# Variants of a nanobody designed against human PRELID2

The target is human PRELI domain-containing protein 2 (PRELID2).

Target sequence: MGVSVDVHQVYKYPFEQVVASFLRKYPNPMDKNVISVKIMEEKRDESTGVIYRKRIAICQNVVPEILRKSLSTLVILCWKKVSILKVPNIQLEEESWLNPRERNMAIRSHCLTWTQYASMKEESVFRESMENPNWTEFIQRGRISITGVGFLNCVLETFASTFLRQGAQKGIRIMEMLLKEQCGAPLAE

Starting nanobody, numbered sequentially along the chain: EVQLVESGGGLVQPGGSLRLSCAASGFTFSSMNMWWVRQAPGKGLEWVSEISYSGSNTVYPDSVKGRFTISRDNAKNTLYLQMNSLRPEDTAVYYCARETPEYMMALIEGKEPTWDERGQGTLVTVSS

Predicted starting complex, target first:
């Protein structure tokens, strides 16, 4: 009943540099699927210094193109039968909690599109590494549960988990490129 | 699928020692920070140790510092907790857990972590 994708990465750069690069990730010429991002809410907790932000992102829906290009007969049948997958754009809600004092940042996102058929959620954390204070640990869990397509739910979930994993790897590659460009070579081990 | 299987619990007299083990599978153990947590009868979950993914750094609350030692063997995918100088208040079900984004989200929100990624536990009873 649903699938999850776990990602673990150590960036060999200090927390502040990693967060700065992450915040520059959007808009990013290398990720053209993000059409717009609007800050809906921003609060600073004066007692802790934690900065809360809620954003809504509008992204180009690439699911129909990905499904259409699939070699799987079952995935192609799902594409042809489920018209809601063909909406032009999707909306994502992102909440973030940046704690500069403790050097961690938590991010929660979920898809606002397709909620009657699917739950798509992602939780991410950046934190100063326990191994080296000049390094940043990144942990992320994406979860997808599809309930509205009958026996094809598992096929679509497996397909979606593959693309989530590939997208996470692309995100890591973008982050490493931004960090190298902004900050130079990774810090020594 | 993630599996965490604790063992090594039992009945021990105050001042005694036990060594707990946790066999891990279904994920890359050597890339994950790990925890021991415990639940005393009628109480909530309480963390008792954390170890970094390479094993190079460990953290303990004051209640167990100096008495408990967390360690890991990444070649065997196994987490350990050496418990010395045991006291009756150490009586609990002990769980190993891996670090998740949900744990950090709960701390930031001021909520108790659910520790959803934990094993079934092993009972330690310290009684004379």
């Amino acid at each position: 009943m649903g699938v999850s994708v776990d990602v673990h990465q150590v960036y060999k750069y200090p927390f502040e540099q990693v967060v700065a690069s992450f915040l520059r990730k959007y808009p990013n010429p290398m990720d053209k699927n993000v059409i717009s991002v609007k800050i809906m809410e921003e609060k600073r907790d004066e007692s802790t210094g934690v900065i809360y932000r809620k954003r809504i992102a509008i992204c180009q829906n690439v699911v129909p193109e990905i499904l259409r290009k699939s070699l799987s007969t079952l995935v192609i049948l799902c594409w042809k039968k489920v018209s809601i997958l063909k909406v032009p754009n999707i909306q994502l809600e992102e909440e973030s909690w940046l704690n500069p004092r403790e050097r961690n940042m938590a991010i929660r996102s979920h898809c606002l599109t397709w909620t009657q058929y699917a739950s798509m959620k992602e939780e991410s954390v950046f934190r100063e590494s326990m191994e080296n204070p000049n390094w940043t640990e990144f942990i992320q869990r994406g979860r997808i549960s599809i309930t509205g397509v009958g026996f094809l739910n598992c096929v679509l979930e497996t397909f979606a988990s593959t693309f989530l994993r590939q997208g996470a790897q692309k995100g890591i590659r973008i982050m490493e490129m931004l960090l190298k460009e902004q900050c130079g070579a990774p810090l020594a081990e | 699928e993630v599996q965490l299987v604790e063992s090594g619990g039992g009945l021990v007299q105050p001042g005694g020692s036990l060594r707990l083990s946790c066999a891990a599978s279904g994920f890359t153990f050597s890339s994950m920070n790990m925890w021991w947590v415990r639940q005393a009868p009628g109480k909530g979950l309480e963390w008792v140790s954390e170890i970094s993914y390479s094993g190079s750094n460990t953290v303990y609350p004051d209640s167990v510092k100096g008495r408990f030692t967390i360690s890991r063997d990444n070649a065997k995918n196994t987490l350990y907790l050496q418990m010395n100088s045991l006291r009756p208040e150490d009586t609990a079900v002990y769980y190993c857990a891996r670090e998740t984004p949900e744990y950090m989200m709960a701390l930031i929100e001021g909520k108790e972590p659910t520790w959803d990624e934990r094993g079934q536990g092993t009972l330690v009873t310290v009684s004379s």

All structures and binding effects are predictions from computed interfaces, not measurements.

## Trial 1: T100E

Binder T100, in CDR3, only grazes target I139 and R141. For T100E, the model expects binding to fall sharply, and the starting design remains the incumbent. The variant cannot be placed reliably on the target, so its contacts offer no explanation. A longer, charged side chain may fit poorly beside the nonpolar I139, even with a positive R141 nearby.

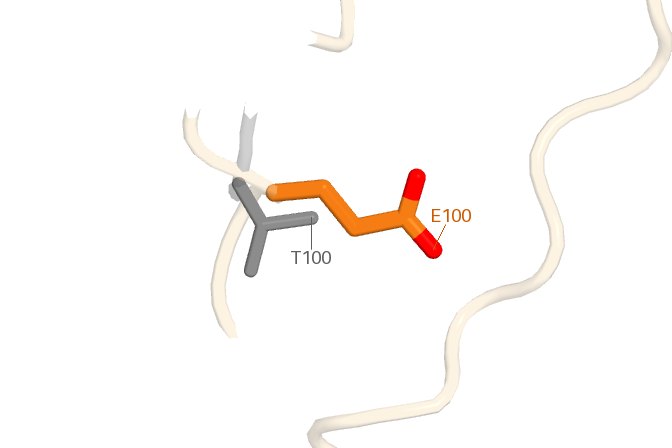
T100E, with the earlier binder overlaid on the new pose, has the old side chain in gray and the new in orange; target residues, blue in close-ups, are too distant to appear. These views use one predicted model apiece and draw its polar contacts as dashes; only those that persist from model to model count as bonds in the text.

## Trial 2: N57T and R98H

Binder N57, in CDR2, rests against target M130 and hydrogen-bonds to its backbone. Binder R98, in CDR3, forms a salt bridge with target D6 while lying near the like-charged R141. The N57T/R98H variant is predicted to bind less strongly than the incumbent and is set aside.

T57 preserves the M130 interactions, whereas H98 loses D6 and only brushes R141. Nearby, binder E117 stops packing against target R141. The disruption around position 98 is a plausible cause, but neither change is tested alone.

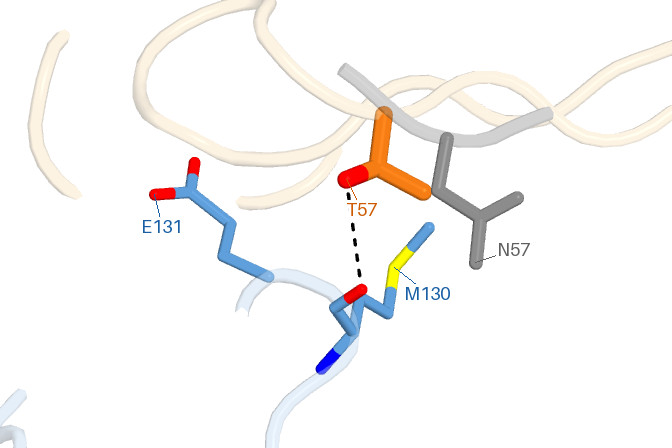
N57T is shown with target M130 and E131.

## Trial 3: N57S and I108M

Binder N57 contacts target M130 as before, while binder I108, in CDR3, lies against target W97 and A106. The binder with N57S and I108M is a stronger predicted hit than the incumbent, and both changes carry forward.

S57 still touches M130, though without the backbone hydrogen bond in this model, and M108 keeps the partners of isoleucine. Flexible, unbranched methionine may settle better against the W97 ring, but the contacts do not reveal which change helps.

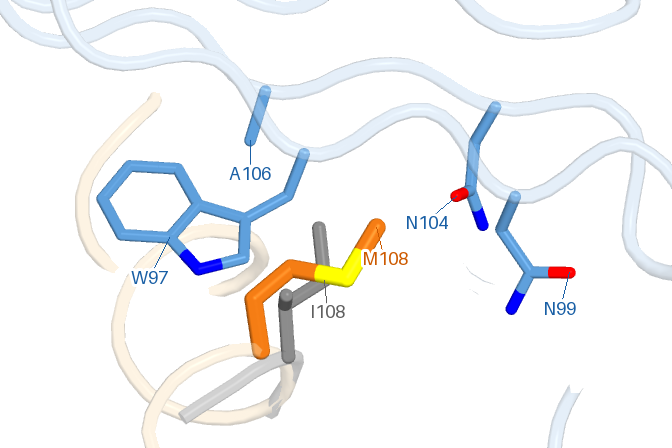
I108M is shown with target W97, N99, N104 and A106.

## Trial 4: M32F and I51F

In the incumbent, binder M32 in CDR1 has no persistent target contact, and binder I51 in CDR2 only skims target M130. If M32F and I51F are applied, binding is expected to drop steeply, so neither is kept.

F32 reaches target D6 and H8, while F51 has no stable partner on the target. CDR2 gains some contacts, but binder S52 loses its packing against target M130 and E131, and binder S54 loses its backbone hydrogen bond with E131. A bulky ring at position 51 may distort this loop, although F32 could also contribute.

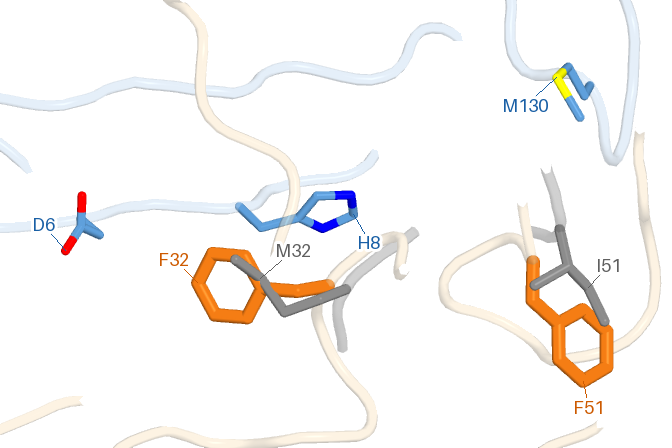
M32F and I51F are shown with target D6, H8 and M130.

## Trial 5: E99Q

Binder E99, in CDR3, forms a salt bridge with target R127, lies against I139 and sits near the like-charged E137. Scoring E99Q suggests much poorer binding to the target, and the incumbent stands.

The nanobody adopts a different pose, in which Q99 makes only glancing contact with target Q17. Glutamine keeps roughly the shape of glutamate without its charge, so the pairing with R127 probably anchors the original pose and outweighs any repulsion from E137.

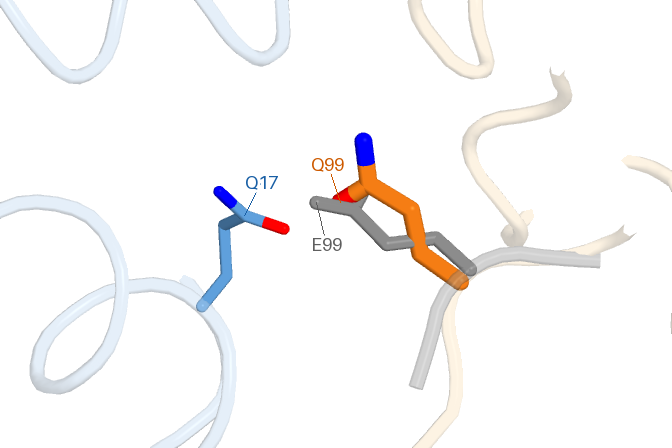
E99Q is shown with target Q17, with the earlier binder overlaid on the new pose.

## Trial 6: M32W and M104W

Binder M32 lacks a consistent target partner, and binder M104, in CDR3, touches target N104 and V125. Together, M32W and M104W raise predicted affinity, and this variant becomes the incumbent.

W32 spreads across target D6, V7, H8 and I139, while W104 retains the earlier contacts and adds R127. Binder E102 also gains salt bridges with target R141 and R143, while approaching the like-charged E123. The broad indole rings probably cover the target's strands more fully than methionine does, though their contributions cannot be separated.

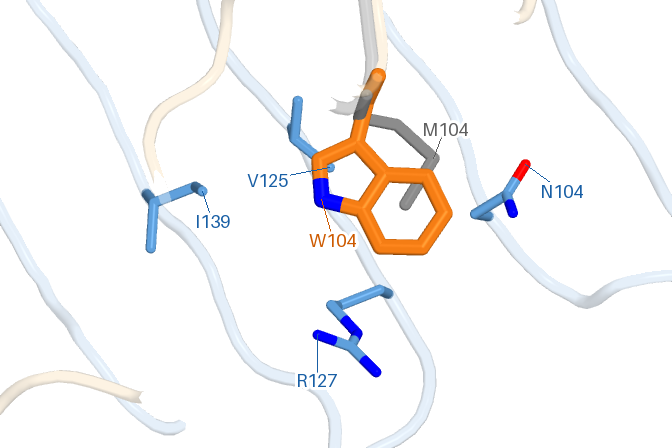
M104W is shown with target N104, V125, R127 and I139.

## Trial 7: S54K

Binder S54, in CDR2, hydrogen-bonds to target E131 through both backbone and side chain. For S54K, the model expects binding to hold about level, and the incumbent keeps serine.

K54 retains the backbone bond, lies along E131 and forms a salt bridge with target E189. Binder G55 and S56 add backbone bonds to E131, and target R141 exchanges binder E102 for D116 as a salt-bridge partner. These gains may simply offset the loss of the serine hydroxyl.

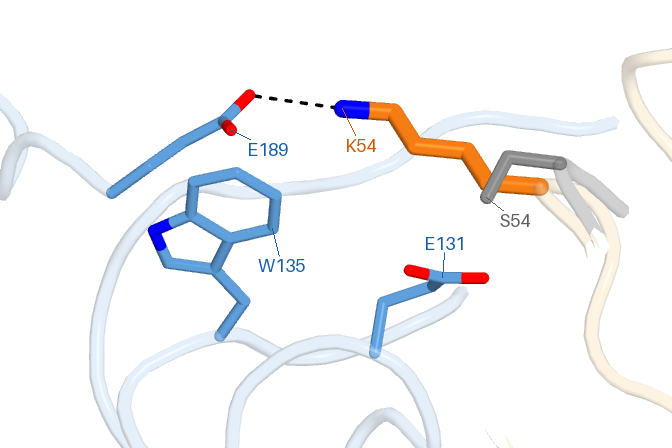
S54K is shown with target E131, W135 and E189.

## Trial 8: W32M and Y53H

Binder W32 covers target D6, V7, H8 and I139, and binder Y53, in CDR2, lies against target H8, V10, E131 and E137. The W32M/Y53H variant is predicted to bind far less strongly and is dropped.

No dependable pose emerges from which to read contacts. Both original rings meet H8, so shrinking them together may remove a continuous patch of packing.

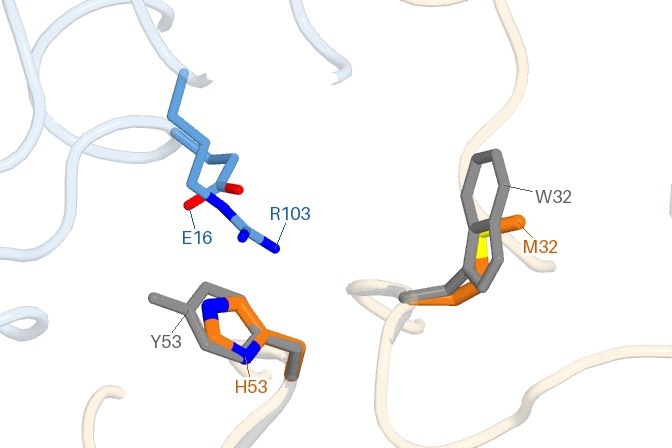
W32M and Y53H are shown with target E16 and R103, with the earlier binder overlaid on the new pose.

## Trial 9: W32M and N33D

Binder W32 lies across the target strands around H8, and its CDR1 neighbor N33 hydrogen-bonds to target E137. The binder with W32M and N33D is a far weaker predicted hit than the incumbent, which is retained.

The model finds no convincing arrangement for the complex. Aspartate would replace a hydrogen-bond donor with a negative charge facing E137, which may compound the loss of tryptophan packing.

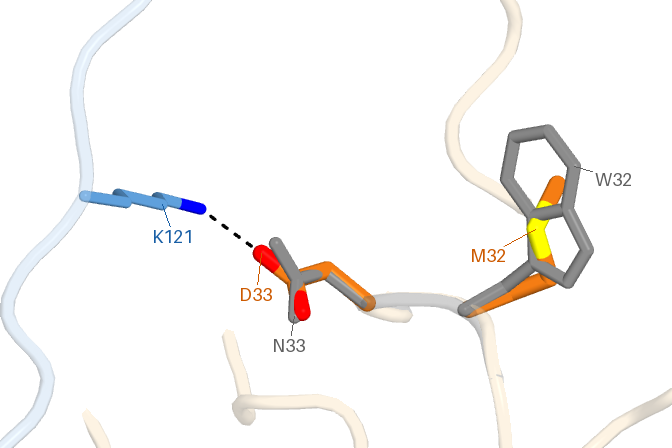
W32M and N33D are shown with target K121, with the earlier binder overlaid on the new pose.

## Trial 10: W32M and S54E

Binder W32 packs around target H8, while binder S54 hydrogen-bonds to target E131. If W32M and S54E are applied, predicted binding goes down sharply, and neither change is kept.

The pose is too uncertain to interpret, but repulsion between E54 and target E131 is plausible and fits the tolerance of serine and lysine here. Because trials 8 to 10 all include W32M, it could account for much of each loss, although earlier designs dock with M32.

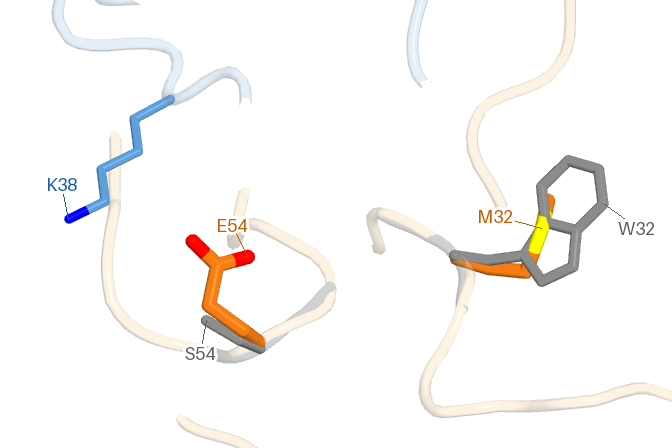
W32M and S54E are shown with target K38, with the earlier binder overlaid on the new pose.

## Trial 11: R98W

Binder R98 pairs with target D6 and sits close to the positive target R141. Scoring R98W suggests essentially unchanged binding, and the incumbent stays.

W98 packs against D6 in place of the salt bridge. Binder E102 loses its bridges to target R141 and R143, while binder E117 gains one to R143. Packing and relief of repulsion may compensate for the lost charge pair, which appears dispensable in this background.

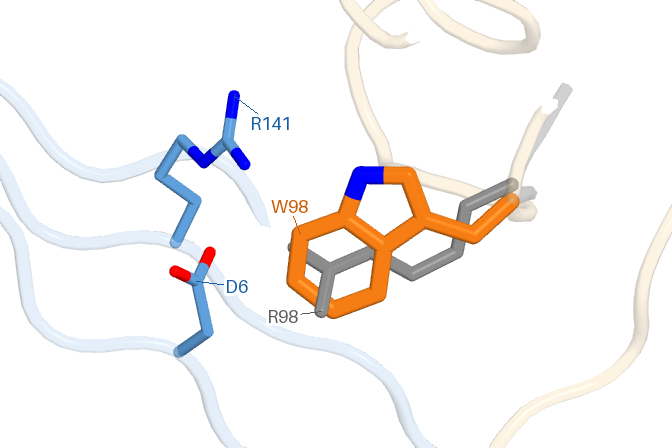
R98W is shown with target D6 and R141.

## Trial 12: R98K

Binder R98 again starts with an attraction to target D6 and a like-charge approach to target R141. R98K raises predicted affinity slightly and is carried forward.

K98 keeps both the D6 salt bridge and the proximity to R141. Binder E102 loses its bridges to target R141 and R143, but also its unfavorable approach to E123. Lysine's smaller charged group may fit a little more easily, though the contacts do not clearly explain the gain.

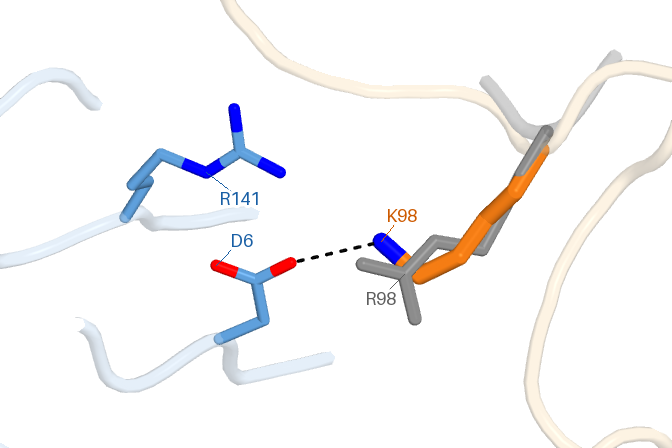
R98K is shown with target D6 and R141.

## Trial 13: Y53R

The ring of binder Y53 rests against target H8, V10, E131 and E137. For Y53R, the model expects binding to stay about the same, and tyrosine is retained.

R53 forms a salt bridge with E137, packs against E131 and bonds to it through the backbone, but gives up H8 and V10. Binder N33, E50 and S56 also lose their polar links to target E137, R127 and E131, respectively. The new charge pair probably just balances these losses.

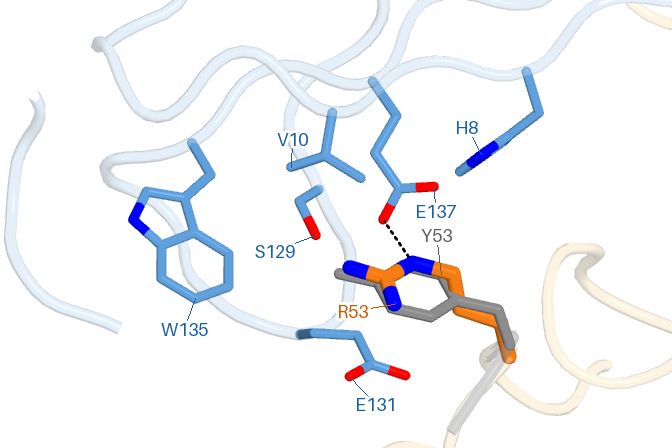
Y53R is shown with target H8, V10, S129, E131, W135 and E137.

## Trial 14: S52Y and E109A

Binder S52, in CDR2, nestles against target M130 and E131 and hydrogen-bonds to the latter. Binder E109, in CDR3, touches target W97 and forms a salt bridge with target R108. The S52Y/E109A variant is predicted to bind far less strongly, leaving the incumbent in place.

The model cannot settle on a bound arrangement. Tyrosine may crowd the target loop, and alanine cannot pair with R108, so either change or both could be responsible.

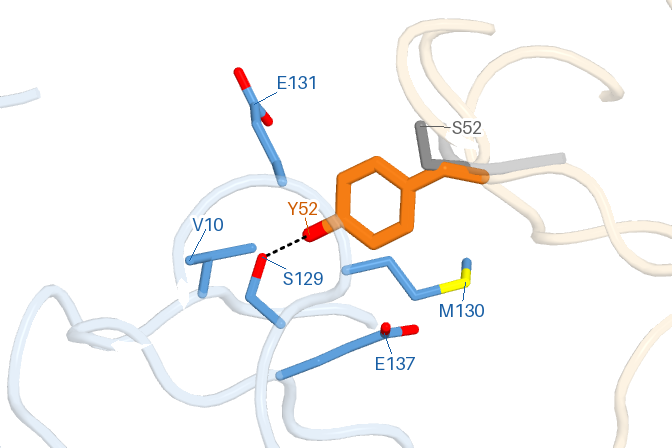
S52Y is shown with target V10, S129, M130, E131 and E137.

## The design with M32W, N57S, R98K, M104W and I108M

The best design of the series is the trial 12 variant. Its interface is modeled with confidence, and its predicted binding is far stronger than that of the start.

Final sequence: EVQLVESGGGLVQPGGSLRLSCAASGFTFSSWNMWWVRQAPGKGLEWVSEISYSGSSTVYPDSVKGRFTISRDNAKNTLYLQMNSLRPEDTAVYYCAKETPEYWMALMEGKEPTWDERGQGTLVTVSS

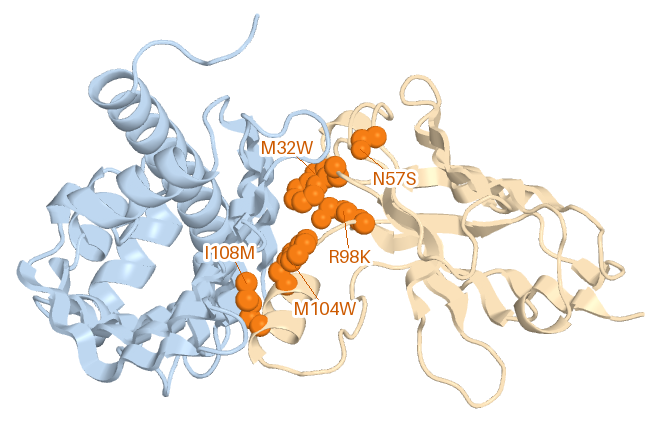
The final complex has the target in pale blue and the binder in pale orange, with side chains that differ from the start as orange spheres.

## What the predictions favor against PRELID2

The predictions favor broad nonpolar side chains over the target's strands: binder W32 by target H8 and I139, binder W104 by target V125 and R127, and binder M105 and M108 by target W97. The evidence for positions 32, 104 and 108 comes from paired changes, and M105 is never varied.

Against the target's M130–E131 loop, the favored binder has small polar residues at 52, 54, 56 and 57, although lysine is tolerated at 54. Position 53 accepts tyrosine or arginine.

The clearest charge preference is for binder E99 opposite target R127. Binder E50 also pairs with R127, E109 with target R108, and D116 and E117 with the target's R141/R143 patch. At binder position 98, lysine has a slight edge, but a positive charge is not essential.

The predictions argue against neutralizing binder E99 or placing glutamate at 100. Less certainly, because the changes come in pairs, they disfavor bulky rings at 51 or 52, histidine at 53 or 98, loss of W32 or E109, and acidic residues at 33 or 54 facing target E137 and E131.